# A nanobody against a Planctomycetaceae STAS domain-containing protein

Target protein, possibly a single domain of it: MIQMTNNTKSIELTHQNGITILTPMGDTLSYRDIDVQREGMDINQQLKTAGTQVIIVDMSRSNYFGSLMIGVINSFGQTVKQRNGQMFLCGASDEMQSVLKIMKLESLWPHFPKLADALKVAKAWKADPK

Starting nanobody (VHH): QVQLQESGGGLVQPGGSLRLSCAASGYISGIYLSNWVRQAPGEGREWVSGIRAFDGDTYYADSVKGRFTIARDNVKNTLYLLMDSLKSDDTAVYYCARVAKDPGGPGFLWYWGQGTQVTVSS

Predicted starting complex, target first:
């Protein structure tokens, strides 16, 4: 019997140093398309309501991302872009980095292998004006 | 279209120093952030340092803090990276990346250089 994880979120939203981090979780076989779509819409609404301008998507918790999840991730970037913000990607596997390059998403959303580096770049966007 | 070109790379012994430069072929309006990024063989890109145009604040990766200095010359439209106390782990192709507000809409445009090789070996 295959165990279904009905209460597990597909994308976790956390904060570190005042920067919003979105972490797609788990393995592609455990997600239903409708749940990913719903969570993506909910996260986009949260980003809009909070007026979030800078986010990091941490791709390190999965080796592969299907076209639906990539589309949802891209929608997060578009949401912050419309507010003159920026999305960064981090932690993608070598194969996913190649996919992002082929899809020309790396030109829109710069990728850094380590979350720590993405956080340092993102802080340049988030530093308080003087 | 504006192009960025790095120079100043080369072969250096451990403990040595290099100064990298990044020149633009033309004016980039609305520069927000200028960066150095490096890529070692077989690895992804690692962010090294950045300087924010608004206030000149500088930012460094932990791996280079205290050894590298980012600087700019707004008159010459040039970005610099002074690298001291070089280690074999610093061997990589170094790219400059300049970020400007998109004049045609919301968001930012990223301009990437072509890279310069830095090799640290005994």
């Amino acid at each position: 019997m295959i165990q279904m994880t009905n209460n597990t979120k597909s994308i976790e939203l956390t904060h570190q140093n005042g920067i919003t981090i979105l972490t797609p979780m788990g393995d592609t076989l455990s997600y239903r398309d409708i749940d990913v779509q719903r969570e993506g819409m909910d996260i986009n609404q949260q980003l809009k309501t909070a007026g979030t301008q800078v986010i990091i998507v941490d791709m390190s918790r999965s080796n592969y991302f299907g076209s639906l999840m990539i589309g949802v991730i891209n929608s997060f970037g578009q949401t912050v872009k419309q507010r003159n913000g920026q999305m960064f990607l981090c932690g993608a596997s070598d194969e996913m980095q190649s996919v992002l390059k082929i899809m020309k998403l790396e030109s829109l959303w710069p990728h850094f292998p380590k979350l720590a580096d993405a956080l340092k770049v993102a802080k340049a966007w988030k530093a308080d004006p003087k | 279209q504006v192009q960025l070109q790095e120079s100043g790379g080369g072969l250096v012994q451990p403990g040595g120093s290099l100064r990298l430069s990044c020149a633009a072929s033309g004016y980039i309006s609305g520069i927000y952030l200028s960066n150095w990024v490096r890529q070692a063989p077989g690895e992804g890109r690692e962010w090294v340092s950045g300087i924010r145009a608004f206030d000149g604040d500088t930012y460094y990766a932990d791996s280079v803090k205290g050894r590298f200095t980012i600087a700019r010359d707004n008159v010459k439209n040039t970005l610099y990276l002074l690298m001291d106390s070089l280690k074999s782990d610093d061997t990589a192709v170094y790219y400059c990346a300049r970020v400007a507000k998109d004049p045609g809409g919301p968001g930012f445009l990223w301009y990437w250089g072509q890279g310069t090789q830095v090799t640290v070996s005994s």

The site combined helix, strand and loop residues of the target. In the starting model, the binder's CDR1 and CDR3 loops met around target Trp125, and CDR2 lay against target Ala124. The framework also took part: binder Trp47 rested on target Phe112, Asp117, Lys120 and Val121, and binder Arg45 formed a salt bridge with target Glu106.

All structures and binding effects described here were computed, not measured. Residues are numbered sequentially along each chain, without an antibody numbering scheme. Each variant was compared with the working design, the best sequence up to that point.

## CDR3 positions 107 and 108

The predicted consequence of F108L for complex formation was a large loss. Binder Phe108 had rested against target Gly85 and Trp125, whereas the leucine variant could not be placed reliably on the target. A branched aliphatic group was probably a poor substitute for a flat ring beside tryptophan. Phenylalanine was retained.

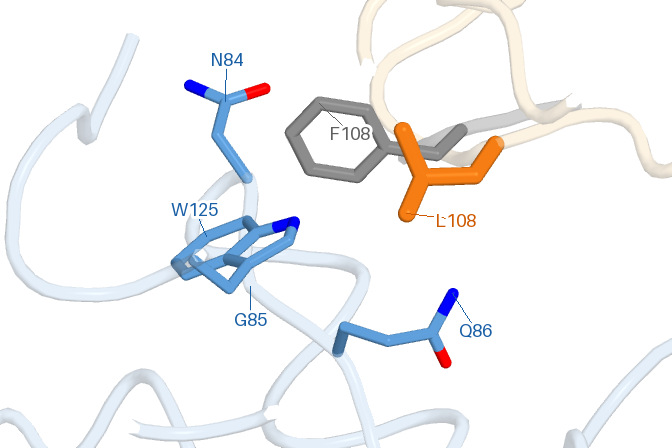
F108L, with the old side chain in gray, the new one in orange, and target Asn84, Gly85, Gln86 and Trp125 in blue. Here and below, any dashes link polar atoms that lie close in one sampled model; only those that persist from model to model count as bonds in the text.

With G107I, the modelled interaction was severely undermined. The backbone of binder Gly107 had made a hydrogen bond to target Asn84, and with isoleucine no dependable binding arrangement emerged. A β-branched residue restricts the backbone and may have distorted the loop, so glycine stayed.

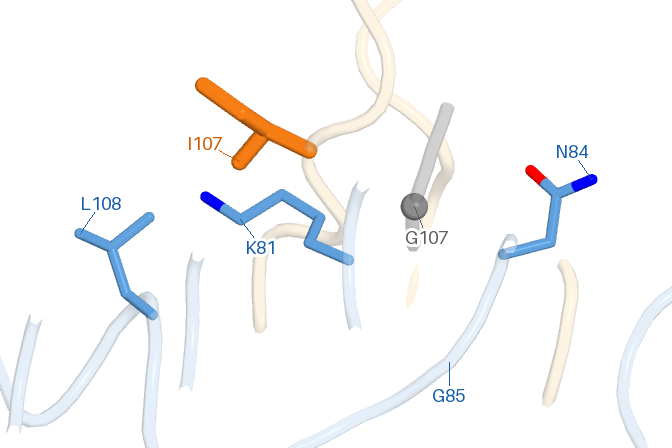
G107I beside target Lys81, Asn84, Gly85 and Leu108.

Once F108Y was in the sequence, predicted affinity was much higher. Binder Tyr108 kept the contact with target Trp125, though not with Gly85. Elsewhere, binder Trp47 gained a backbone hydrogen bond to target Asp117, and binder Trp110 reached target Phe112. The new hydroxyl had no evident partner, so the benefit may have come from a small reseating of the nanobody. This variant became the working design.

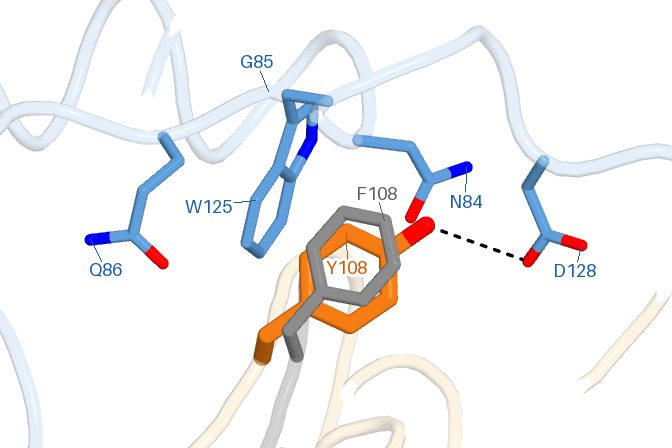
F108Y with target Asn84, Gly85, Gln86, Trp125 and Asp128.

The computed effect of Y108S on binding was strongly unfavorable. Serine removed the ring that had lain against target Trp125, and the complex could no longer be modelled with confidence. Together with the leucine result, this suggested that the position needed an aromatic ring and that a hydroxyl alone was insufficient. Tyrosine was kept.

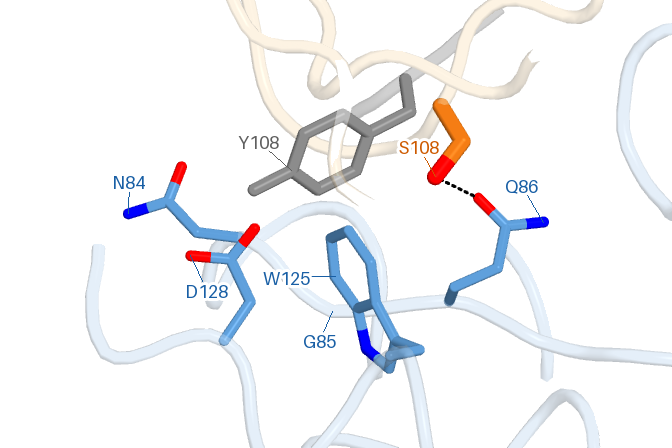
Y108S with target Asn84, Gly85, Gln86, Trp125 and Asp128.

## Around target Trp125

Y32R gave what was expected to be a better binder. In CDR1, Tyr32 had touched target Trp125 and hydrogen-bonded to the backbone of target Lys126. Arginine lay against target Trp125 and Asp128 and bonded to the backbone of both, plausibly because its long, flexible side chain carries several hydrogen-bond donors. Binder Arg52 exchanged its bond to the backbone of target Ala124 for contact with Ala127. The mutation was carried forward.

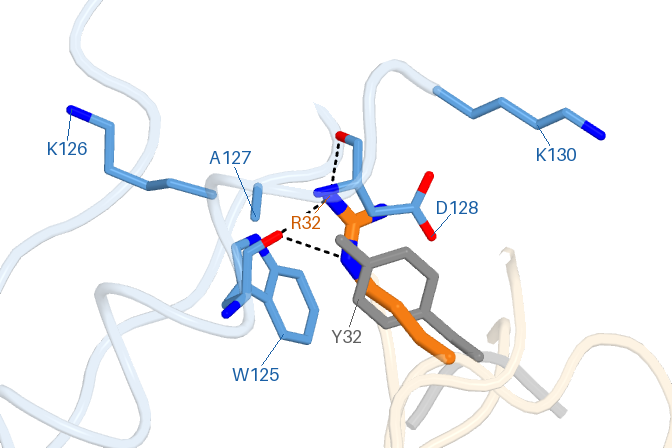
Y32R near target Trp125, Lys126, Ala127, Asp128 and Lys130.

V99A brought a predicted gain in complex formation. At the base of CDR3, alanine touched target Trp125 as valine had. Binder Arg32 now formed a salt bridge with target Asp128, and binder Trp110 settled against target Trp125, so the smaller residue may have let its neighbors fit more closely. In exchange, binder Leu33 lost contact with target Ala124, binder Trp110 left target Phe112, and binder Gly107 lost a backbone hydrogen bond with target Lys81. V99A joined the working design.

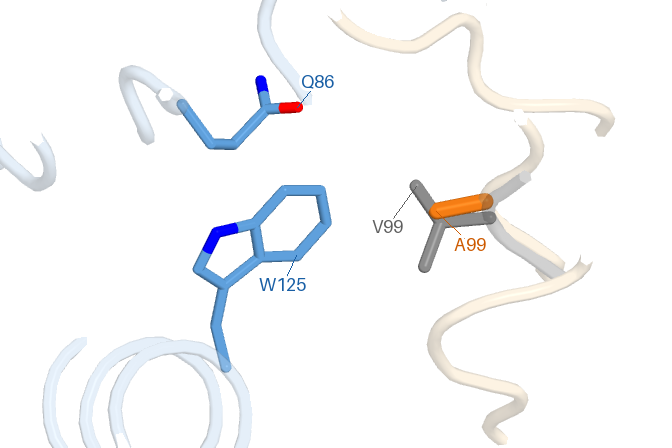
V99A beside target Gln86 and Trp125.

L33S left the modelled interaction essentially undisturbed. Serine at this CDR1 position still touched target Trp125, as leucine had. Changes elsewhere may have offset one another: for example, binder Arg52 regained its hydrogen bond to target Ala124, while binder Trp47 lost its bond to target Asp117. Leucine remained.

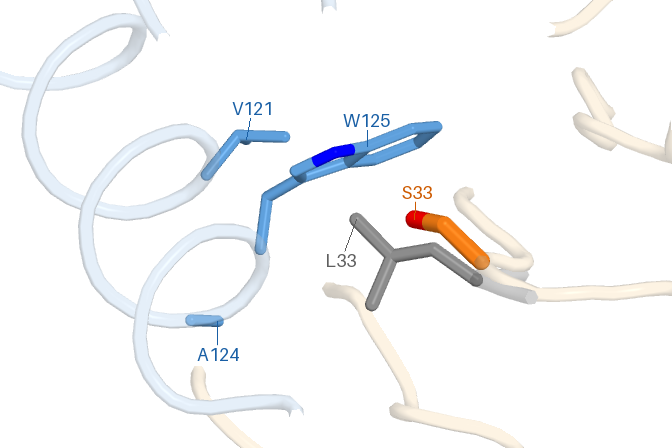
L33S with target Val121, Ala124 and Trp125.

## The target's strands and C-terminal loop

With W110Q in the sequence, expected affinity was much lower. In CDR3, Trp110 had spread across target Gln86, Phe88, Ser107, Pro110 and Trp125, with a hydrogen bond to Gln86 and a main-chain bond to Ser107. The glutamine variant yielded no trustworthy placement. Glutamine can donate a hydrogen bond, but it probably could not replace the broad indole surface, and it was not adopted.

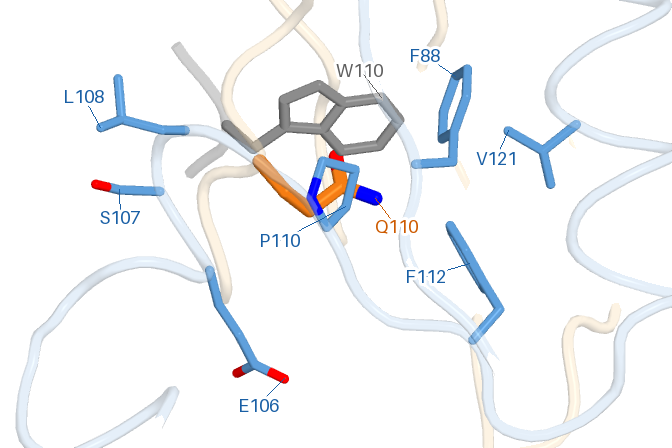
W110Q laid onto the earlier design's pose, with target Phe88, Glu106, Ser107, Leu108, Pro110, Phe112 and Val121.

The predicted effect of F54Y was close to null. In CDR2, Phe54 had contacted target Ala127, Asp128 and Pro129. Tyrosine kept Asp128 and Pro129, and binder Arg52 recovered its bond to the backbone of target Ala124. The added hydroxyl apparently offered little here, and phenylalanine stayed.

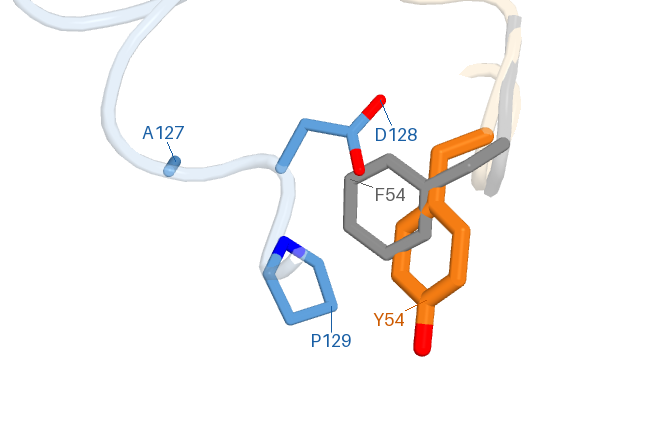
F54Y beside target Ala127, Asp128 and Pro129.

W110T was predicted to make a far worse binder. Threonine preserved the main-chain bond to target Ser107 and the contacts with Ser107 and Pro110, but it did not reach target Gln86, Phe88 or Trp125. Binder Trp47, Pro106 and Gly107 also lost backbone hydrogen bonds to the target, suggesting that the indole had helped to seat the whole interface. Tryptophan was retained.

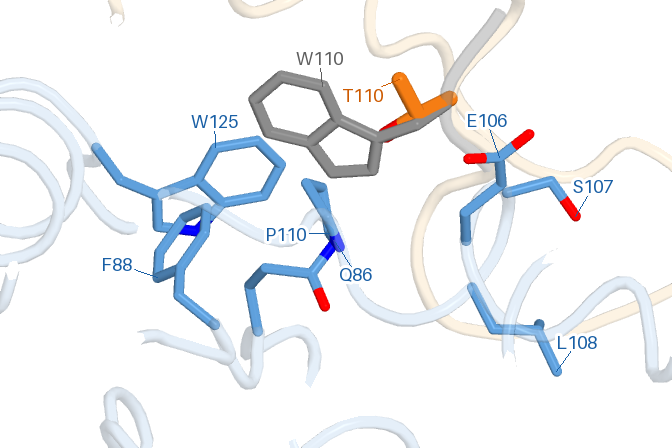
W110T with target Gln86, Phe88, Glu106, Ser107, Leu108, Pro110 and Trp125.

## The helices bearing target Lys81 and Trp125

L33G made no appreciable difference to computed complex formation. Unlike leucine, which touched target Trp125, glycine had no consistent partner. Meanwhile, binder Pro106 gained packing against target Lys81, and binder Trp110 against target Phe112. The leucine side chain therefore seemed dispensable, although the working design kept it.

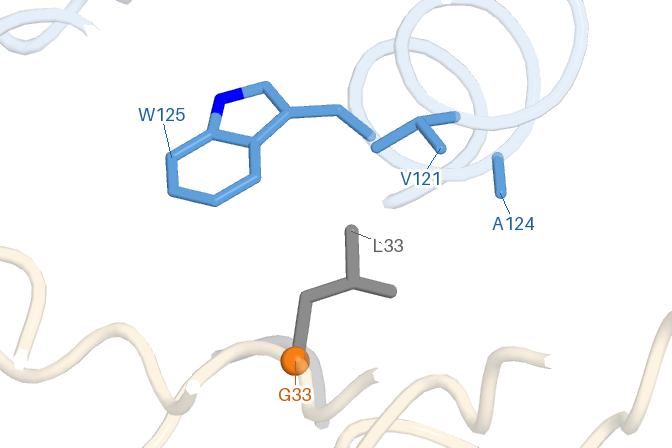
L33G near target Val121, Ala124 and Trp125.

Owing to G107L, the predicted interaction was weakened. Leucine leaned on target Lys81, but glycine's backbone bond to target Asn84 disappeared. Target Lys81 also lost its salt bridge with binder Asp102 and its hydrogen bond with binder Pro106. Farther off, binder Ala99 left target Trp125 as binder Leu33 reached target Ala124. The added bulk appeared to displace useful polar contacts, and the variant was set aside.

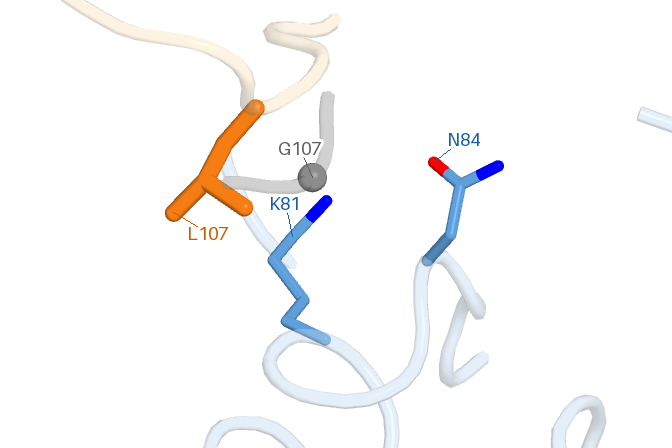
G107L beside target Lys81 and Asn84.

After L33V, expected affinity was about the same. Valine maintained leucine's contact with target Trp125, and binder Pro106 again gained packing against target Lys81. As with serine and glycine, shrinking this side chain seemed to matter little. The working design was unchanged.

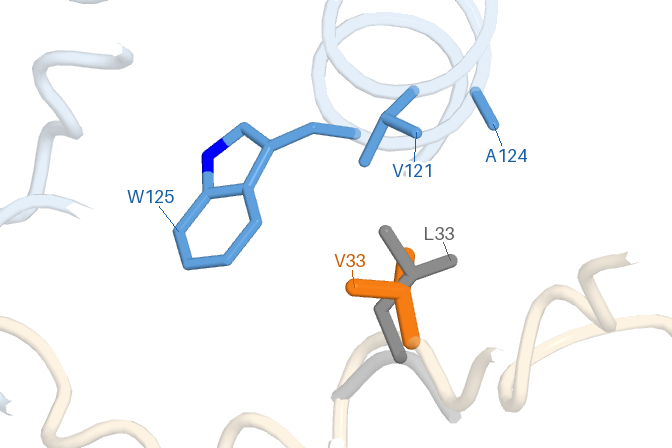
L33V with target Val121, Ala124 and Trp125.

The modelled effect of G107W on binding was unfavorable. Tryptophan rested on target Lys81 and reproduced the losses seen with leucine, including the bond to target Asn84 and the salt bridge from binder Asp102. A new backbone hydrogen bond from binder Tyr108 to target Lys81 evidently did not compensate. Glycine was kept, and its advantage over all three replacements probably lay in its small size or backbone freedom.

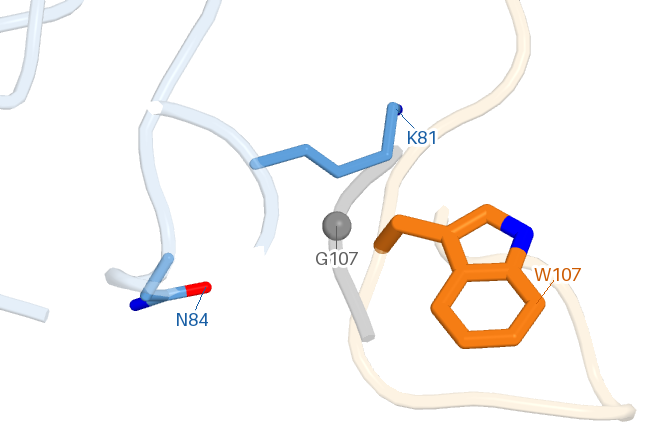
G107W beside target Lys81 and Asn84.

## Target Phe88 and the charged flanks

W110V produced what was expected to be a much poorer binder. In place of tryptophan's extensive contacts around target Gln86 and Phe88, valine gave no well-defined complex. Hydrophobic character alone was apparently inadequate: like glutamine and threonine, valine lacks the area of an indole ring. The mutation was dropped.

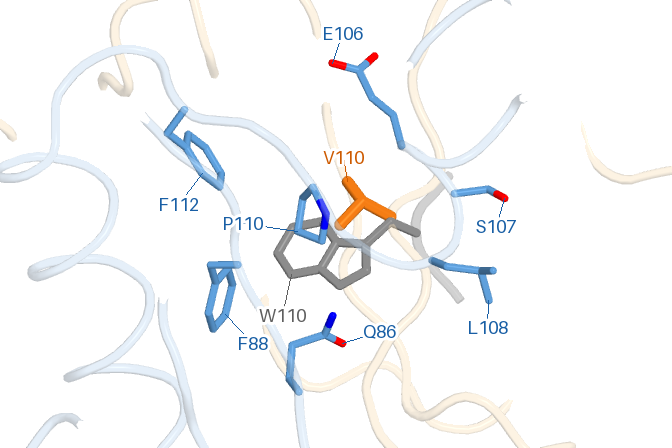
W110V laid onto the earlier design's pose, with target Gln86, Phe88, Glu106, Ser107, Leu108, Pro110 and Phe112.

F54S had little predicted consequence for complex formation. The ring's contacts with target Ala127, Asp128 and Pro129 gave way to a hydrogen bond from serine to Asp128. Since tyrosine had also been neutral, this target loop seemed to accept either an aromatic or a small polar partner. Phenylalanine remained.

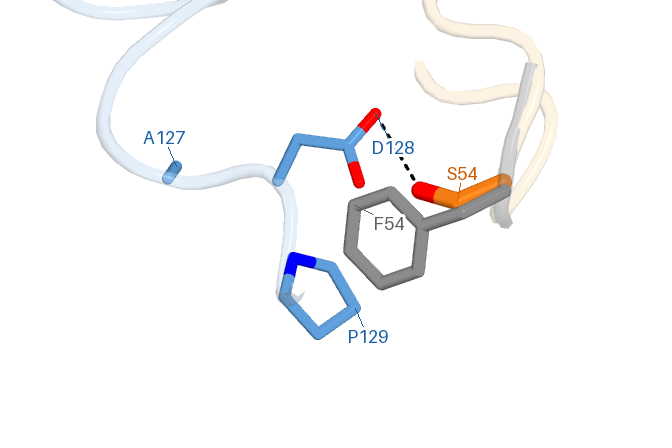
F54S with target Ala127, Asp128 and Pro129.

With D102E, the computed interaction was largely undisturbed. Glutamate at this CDR3 position preserved aspartate's salt bridge with target Lys81, and binder Leu33 gained contact with target Ala124. The flexible lysine presumably accommodated the longer acid. Aspartate was retained.

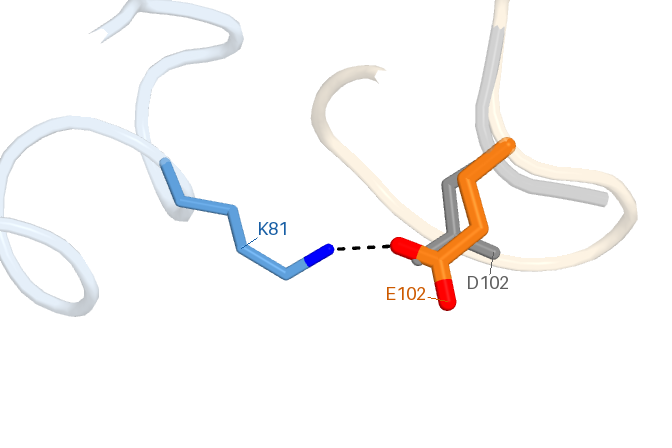
D102E beside target Lys81.

## The whole interface

The best design overall was Y32R+V99A+F108Y. Its interface was modelled with confidence, and it was predicted to bind far better than the starting nanobody.

Final sequence: QVQLQESGGGLVQPGGSLRLSCAASGYISGIRLSNWVRQAPGEGREWVSGIRAFDGDTYYADSVKGRFTIARDNVKNTLYLLMDSLKSDDTAVYYCARAAKDPGGPGYLWYWGQGTQVTVSS

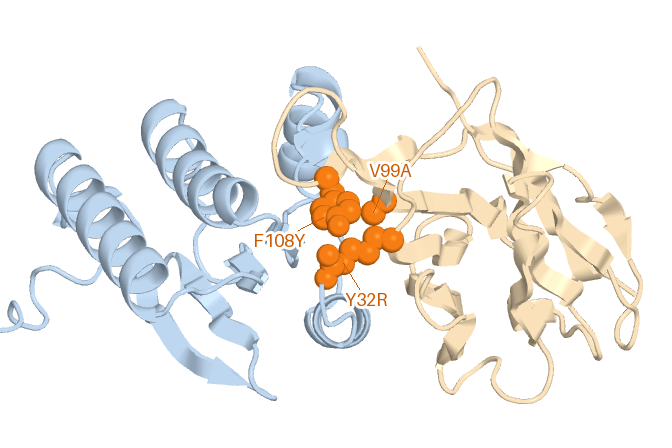
The final complex, with the target in pale blue, the binder in pale orange, and side chains that differ from the start as orange spheres.

The predictions favored a binder anchored by aromatic residues in CDR3: tryptophan at 110, spanning target Gln86, Phe88, Pro110 and Trp125, and a ring at 108 against target Trp125, with tyrosine preferred to phenylalanine. They also favored arginine at binder position 32, within reach of target Asp128 and the nearby backbone, alanine over valine at 99, and glycine at 107 beside target Lys81 and Asn84.

Other binder positions were more permissive. Position 33 tolerated smaller residues, 54 accepted tyrosine or serine, and 102 took either acid. The changes to avoid, according to the predictions, were smaller, nonaromatic side chains at binder positions 108 and 110 and bulky ones at 107.